# A minibinder against a bacterial PTS EIIA type-2 domain

The binder covered a surface of a bacterial PTS EIIA type-2 domain-containing protein where a long helix lies beside a stretch of loop. Both expose hydrophobic side chains, with serines and basic residues among them.

Target sequence: MNVTDILNKKRIITEFKSTSKEDVLNEMIDALRENENVIDLEKVRQVVLEREKIMSTGIGNGFAIPHGKTDGVKEIVAVFAKLKEPIDFDSVDGKPVNMIFLMVGREDAVSDHIKMLSRISRIMNKEEIHNKLMQAETADEILEIFEQEEKNL

Starting binder, 88 residues: SLAEIEQMRKDLKQYLYDNGLATDNALDMADEMIDWALKIYRRAAKGSEAYRREMDEVFDELRDKYSEFMNEGNVIPFFRVLNGFVGQ

Here is the predicted structure of the unmutated complex.
């Protein structure tokens, strides 16, 4: 399963109303409201926010992968966001976050969930890719970057 | 193995110390991630054969990223895969 199978231009956000970790996460979750694979948006919100409270998903390099698993989705769903102004995300390296890849998978798909987290992490570990994504102006440009980088995996 | 995962804890903490990142919060995060990985490992050992095979794939991914960390110093992908175990 590729990143571009679960991400489309409706789920790419480049403008935010708020600047706090919780409010940004809620805006990203709200972007899934009309996704055909989301059965229960509030279950999605609960698992993502509860998971983030256990331990920050901001591991380093300005990038975070908030995630969860629930029976509130039929298939894995994702939202990608980039932030003009980095936010405090309680990241392990102490640095603010300016890119977030949020994903929610089915409760019974542990292997697929971990493998997707690993795939995204490998793509985003490259500083040049991080910079390309920050320079991109449209959702289509962002999708093309992800498509190209997956070919290199 | 359980012993392999315990070695991951030691190596991750040593990395945090060596790089000036060993805050109380970062050390607690490392311990919690490893504790979740051990918990899931033990759960898989008691599961069905199909579930154990699925979890073998998950732990193979963890070992792959751990190898990259130990051989190339690339800690971030390893840390992110570990982070994915939390709450599972």
């Amino acid at each position: 399963m590729n990143v571009t199978d679960i991400l489309n231009k409706k789920r790419i956000i480049t403008e935010f109303k708020s600047t706090s970790k919780e409010d940004v996460l809620n805006e990203m979750i709200d972007a899934l409201r009309e996704n055909e694979n989301v059965i229960d948006l509030e279950k999605v919100r609960q698992v993502v926010l509860e998971r983030e409270k256990i331990m920050s998903t901001g591991i380093g390099n300005g990038f975070a992968i908030p995630h969860g698993k629930t029976d509130g989705v039929k298939e894995i769903v994702a939202v990608f966001a980039k932030l003009k102004e980095p936010i405090d995300f309680d990241s392990v390296d102490g640095k603010p976050v300016n890119m977030i890849f949020l994903m929610v998978g089915r409760e019974d798909a542990v292997s697929d969930h971990i493998k997707m987290l690993s795939r995204i992490s490998r793509i985003m570990n490259k500083e040049e890719i991080h910079n390309k994504l920050m320079q991109a102006e449209t959702a289509d440009e962002i999708l093309e970057i992800f498509e190209q980088e997956e070919k290199n995996l | 193995s359980l012993a392999e995962i315990e070695q991951m804890r030691k190596d991750l903490k040593q990395y945090l110390y060596d790089n000036g990142l060993a805050t109380d919060n970062a050390l607690d995060m490392a311990d919690e991630m490893i504790d979740w990985a051990l918990k899931i490992y033990r759960r898989a050992a008691k599961g069905s054969e199909a579930y154990r095979r699925e979890m073998d794939e998950v732990f193979d991914e963890l070992r792959d990223k751990y190898s990259e960390f130990m051989n190339e110093g690339n800690v971030i992908p390893f840390f992110r895969v570990l982070n994915g175990f939390v709450g599972q």

Every structure here was predicted, and every change in binding was computed from those structures rather than measured. Each mutant was built on the best design so far, the incumbent, and ranked against it.

## Helices 3 and 4 across the target's helix and loops

F79I shrank a residue on binder helix 4 that lay against target I59 and V92. The ranking hardly moved, and the starting design stayed. Isoleucine kept I59 but lost V92, suggesting that the full ring was dispensable.

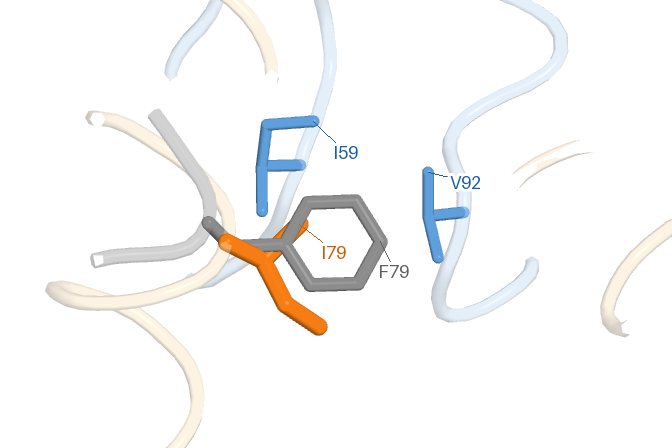
F79I beside target I59 and V92, with the old side chain gray, the new one orange and target residues blue. These views use one predicted model apiece and draw its polar contacts as dashes; a bond that most other predictions lack is treated as absent in the text.

K65V, on binder helix 3, replaced a lysine that sat close to target R122. This mutant ranked far higher and became the incumbent. Valine only grazed target S118 and R122, so relief of repulsion between two positive charges probably contributed.

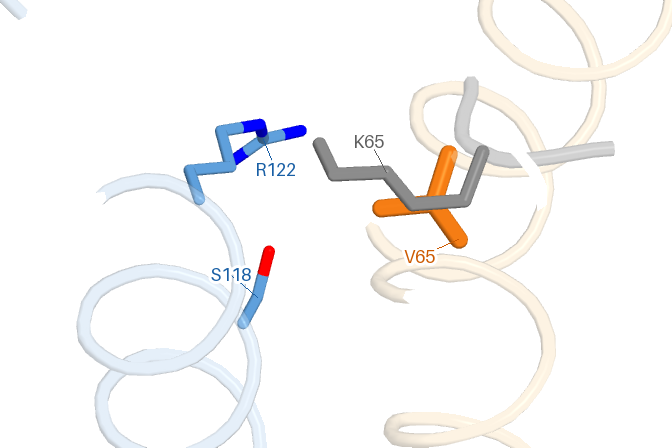
K65V with target S118 and R122.

G84Y put a large ring on helix 4, where glycine had scarcely reached target H67, I114 and L117. It ranked about level and was not kept. Tyrosine rested against all three, plus target V110 and H113, and hydrogen-bonded to H113. The cost of fitting the ring may have cancelled those gains.

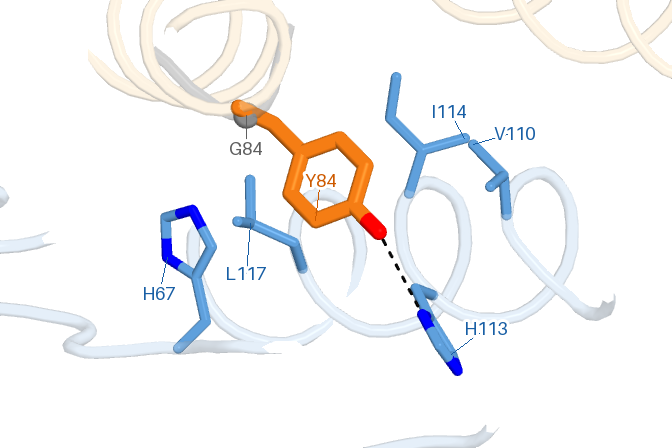
G84Y among target H67, V110, H113, I114 and L117.

F79R brought a charge to the position facing target I59 and V92. The mutant ranked far lower. It could not be placed reliably on the target, so its contacts are unknown, though arginine would plausibly suit those hydrophobic partners poorly.

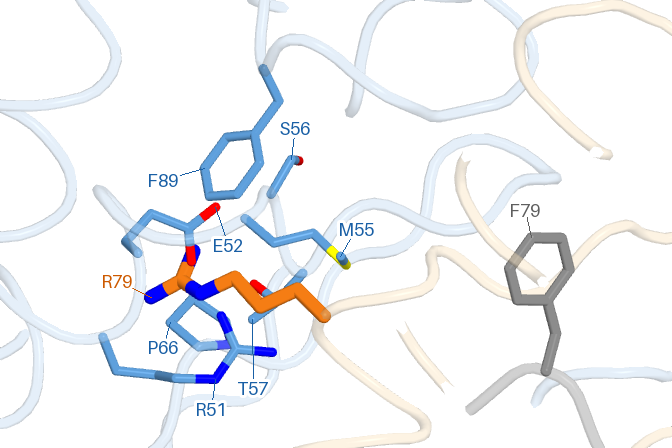
F79R laid onto the earlier design's pose, with target R51, M55, S56 and T57 among the residues drawn.

N83L removed a helix 4 amide that hydrogen-bonded to target R51 and the backbone of S56 while touching I59. It ranked lower. Leucine kept the bond from its own backbone to R51 and met target M55, T57 and I59, but that packing apparently could not replace the side-chain hydrogen bonds.

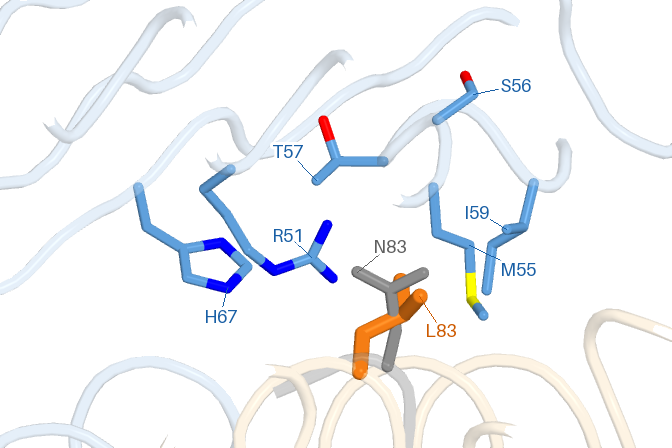
N83L with target R51, M55, S56, T57 and I59.

F85A trimmed a helix 4 ring that leaned on target I114, and the design ranked much lower. Alanine hardly reached I114, so lost hydrophobic packing is the likely cause.

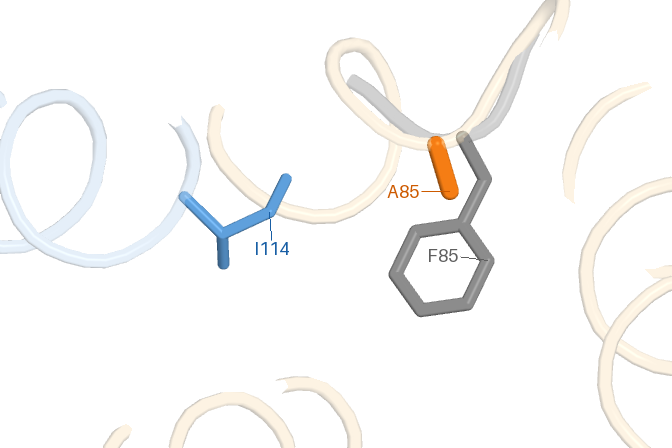
F85A opposite target I114.

F79I was then made on the K65V background, again replacing the ring against target I59 and V92. This time it ranked higher and was carried forward. Isoleucine touched I59, and binder I76 now did too. The smaller side chain may have let helix 4 settle differently, with a benefit that depended on the background.

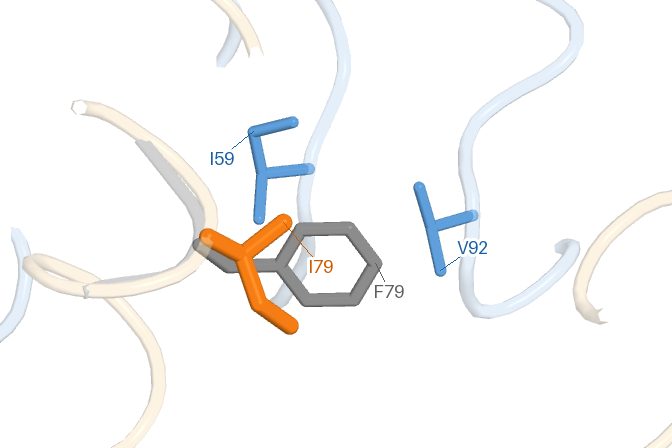
F79I beside target I59 and V92.

## Helix 3 along the target's long helix

E54L replaced a glutamate that lay against target S111 and hydrogen-bonded to the backbone of V110 and S111. It ranked far below the incumbent. Leucine still touched S111 but made neither bond. Backbone amides at the start of a helix lack partners within it, so the carboxylate had probably been capping the target helix.

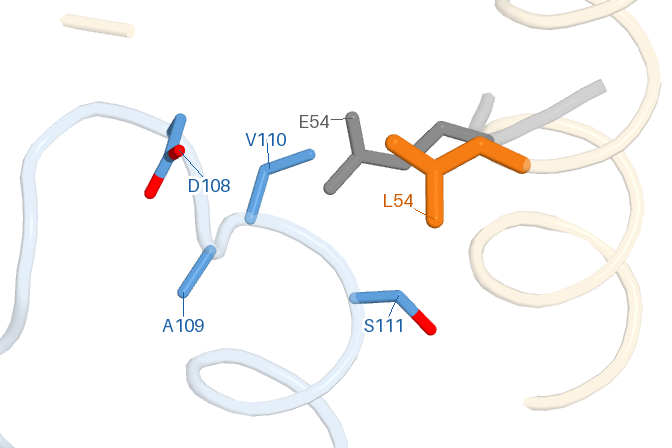
E54L near target D108, A109, V110 and S111.

E68W exchanged a glutamate, salt-bridged to target R122, for a bulky aromatic. The result ranked far lower, and no trustworthy binding pose emerged. Losing the charge pair, adding bulk, or both could have been responsible.

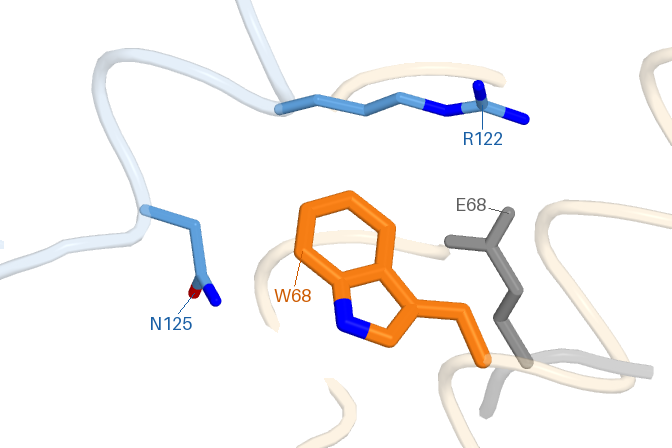
E68W with target R122 and N125.

V65A shortened the valine that brushed target S118 and R122. This mutant ranked much lower. Alanine made no consistent target contact, and binder E54 lost its bonds to the target backbone. Since alanine is also neutral, charge relief cannot be the whole story at this position, and valine's bulk may have helped seat helix 3.

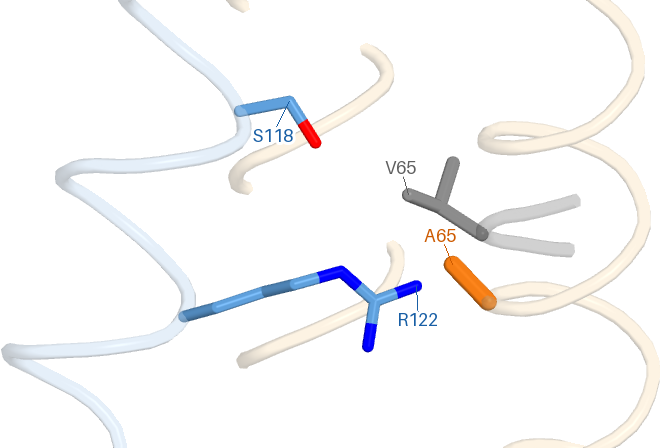
V65A with target S118 and R122.

## Helix 2 beside a target loop

A26I enlarged a helix 2 residue in glancing contact with target V92. It ranked lower. Isoleucine touched V92 no more than alanine had, while binder L21 lost target D93 and binder I76 lost target I59. Other contacts formed along helix 4, so the cause is unclear, but the bulk may have shifted the binder.

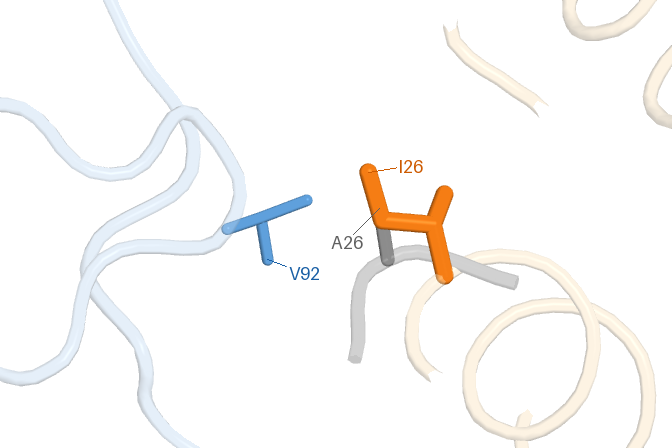
A26I next to target V92.

## The middle of helix 4

G84F placed a ring on the glycine that lightly touched target H67, I114 and L117. The design ranked far lower. Phenylalanine met the same target residues as tyrosine had, without the hydrogen bond to H113. That bond may have offset the cost of a ring, although the two mutants also differed at binder position 79, so the hydroxyl's effect was not isolated.

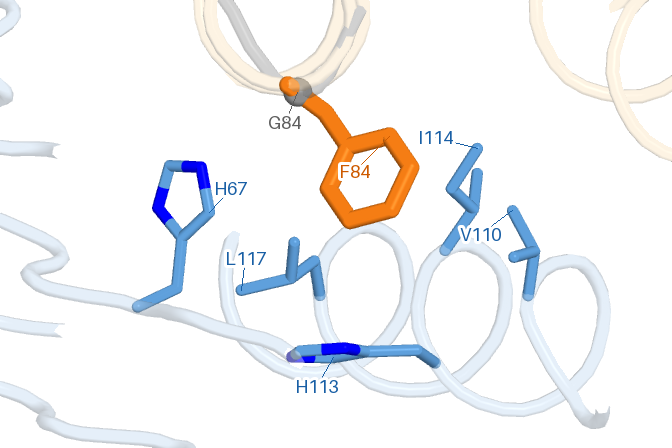
G84F among target H67, V110, H113, I114 and L117.

R80T shortened an arginine that hydrogen-bonded to the backbone of target T57 and lay across I59, I65, L117 and S121. It ranked higher and took over as incumbent. Threonine retained I65, L117 and S121, while binder A26, M29 and N74 gained packing against target V92, S56 and N125, respectively. A compact, neutral residue probably allowed a closer fit on this largely hydrophobic patch.

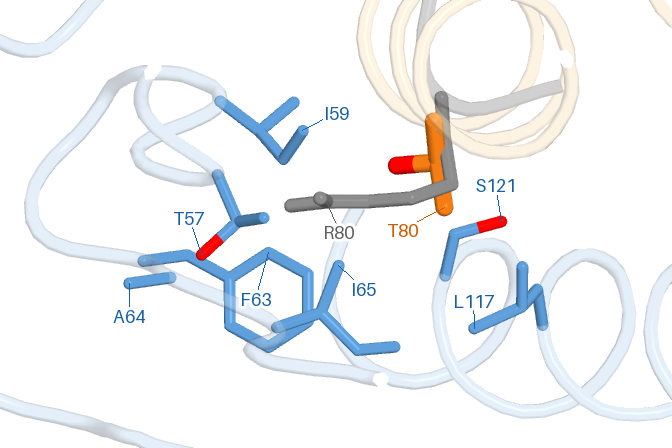
R80T with target T57, I59, I65, L117 and S121.

T80M lengthened that threonine where it met target I65, L117 and S121, and the mutant ranked lower. Methionine kept those partners and added I59, but contacts elsewhere disappeared, including the hydrogen bond from binder N74 to target N125. Taken with arginine, this suggests that length was a liability even without charge.

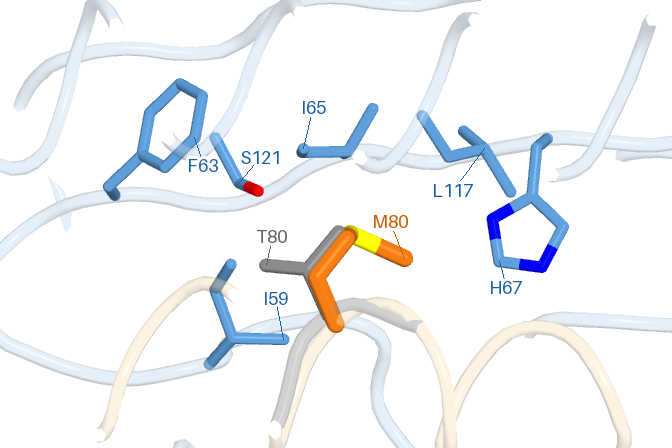
T80M with target I59, I65, L117 and S121.

V81K replaced a valine nestled against target S118. It ranked far lower. Lysine lay on target I114 instead, and binder E61 lost its packing on target I114 and S118. The long, charged side chain probably disturbed the fit of neighbouring helix 3.

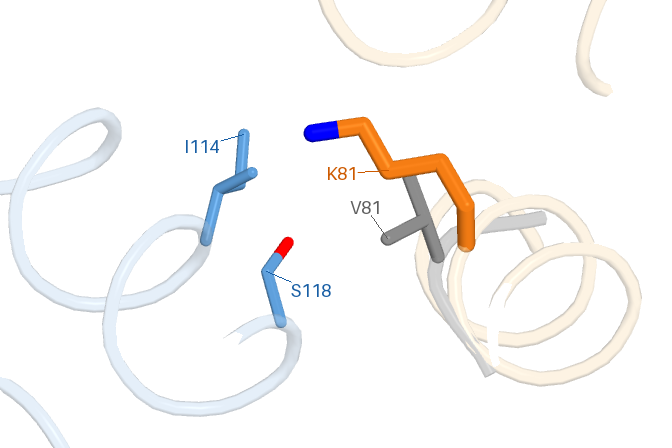
V81K with target I114 and S118.

## The whole interface

The best design carried K65V/F79I/R80T and ranked far higher than the start, with a confidently predicted interface.

Final binder sequence: SLAEIEQMRKDLKQYLYDNGLATDNALDMADEMIDWALKIYRRAAKGSEAYRREMDEVFDELRDVYSEFMNEGNVIPFITVLNGFVGQ

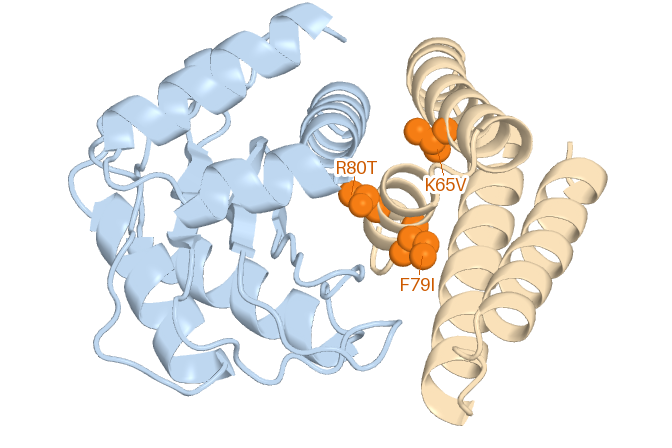
The final complex, with the target pale blue, the binder pale orange and side chains that differ from the start as orange spheres.

Along the target's long helix, the predictions favor binder glutamates at 54, for the backbone of target V110 and S111, and at 68, for target R122. They prefer valine at binder 65 to either lysine or alanine, and valine at 81 to lysine.

On binder helix 4, they favor isoleucine at 79 against target I59, a compact threonine at 80, asparagine at 83 for hydrogen bonds to target R51 and S56, and phenylalanine at 85 over target I114. Binder A26 and G84 can stay small, since larger residues brought no predicted gain. For stronger predicted binding, avoid positive charge at binder 65 and 79 to 81, and avoid trading well-placed polar groups for hydrophobic bulk, even where that adds contacts.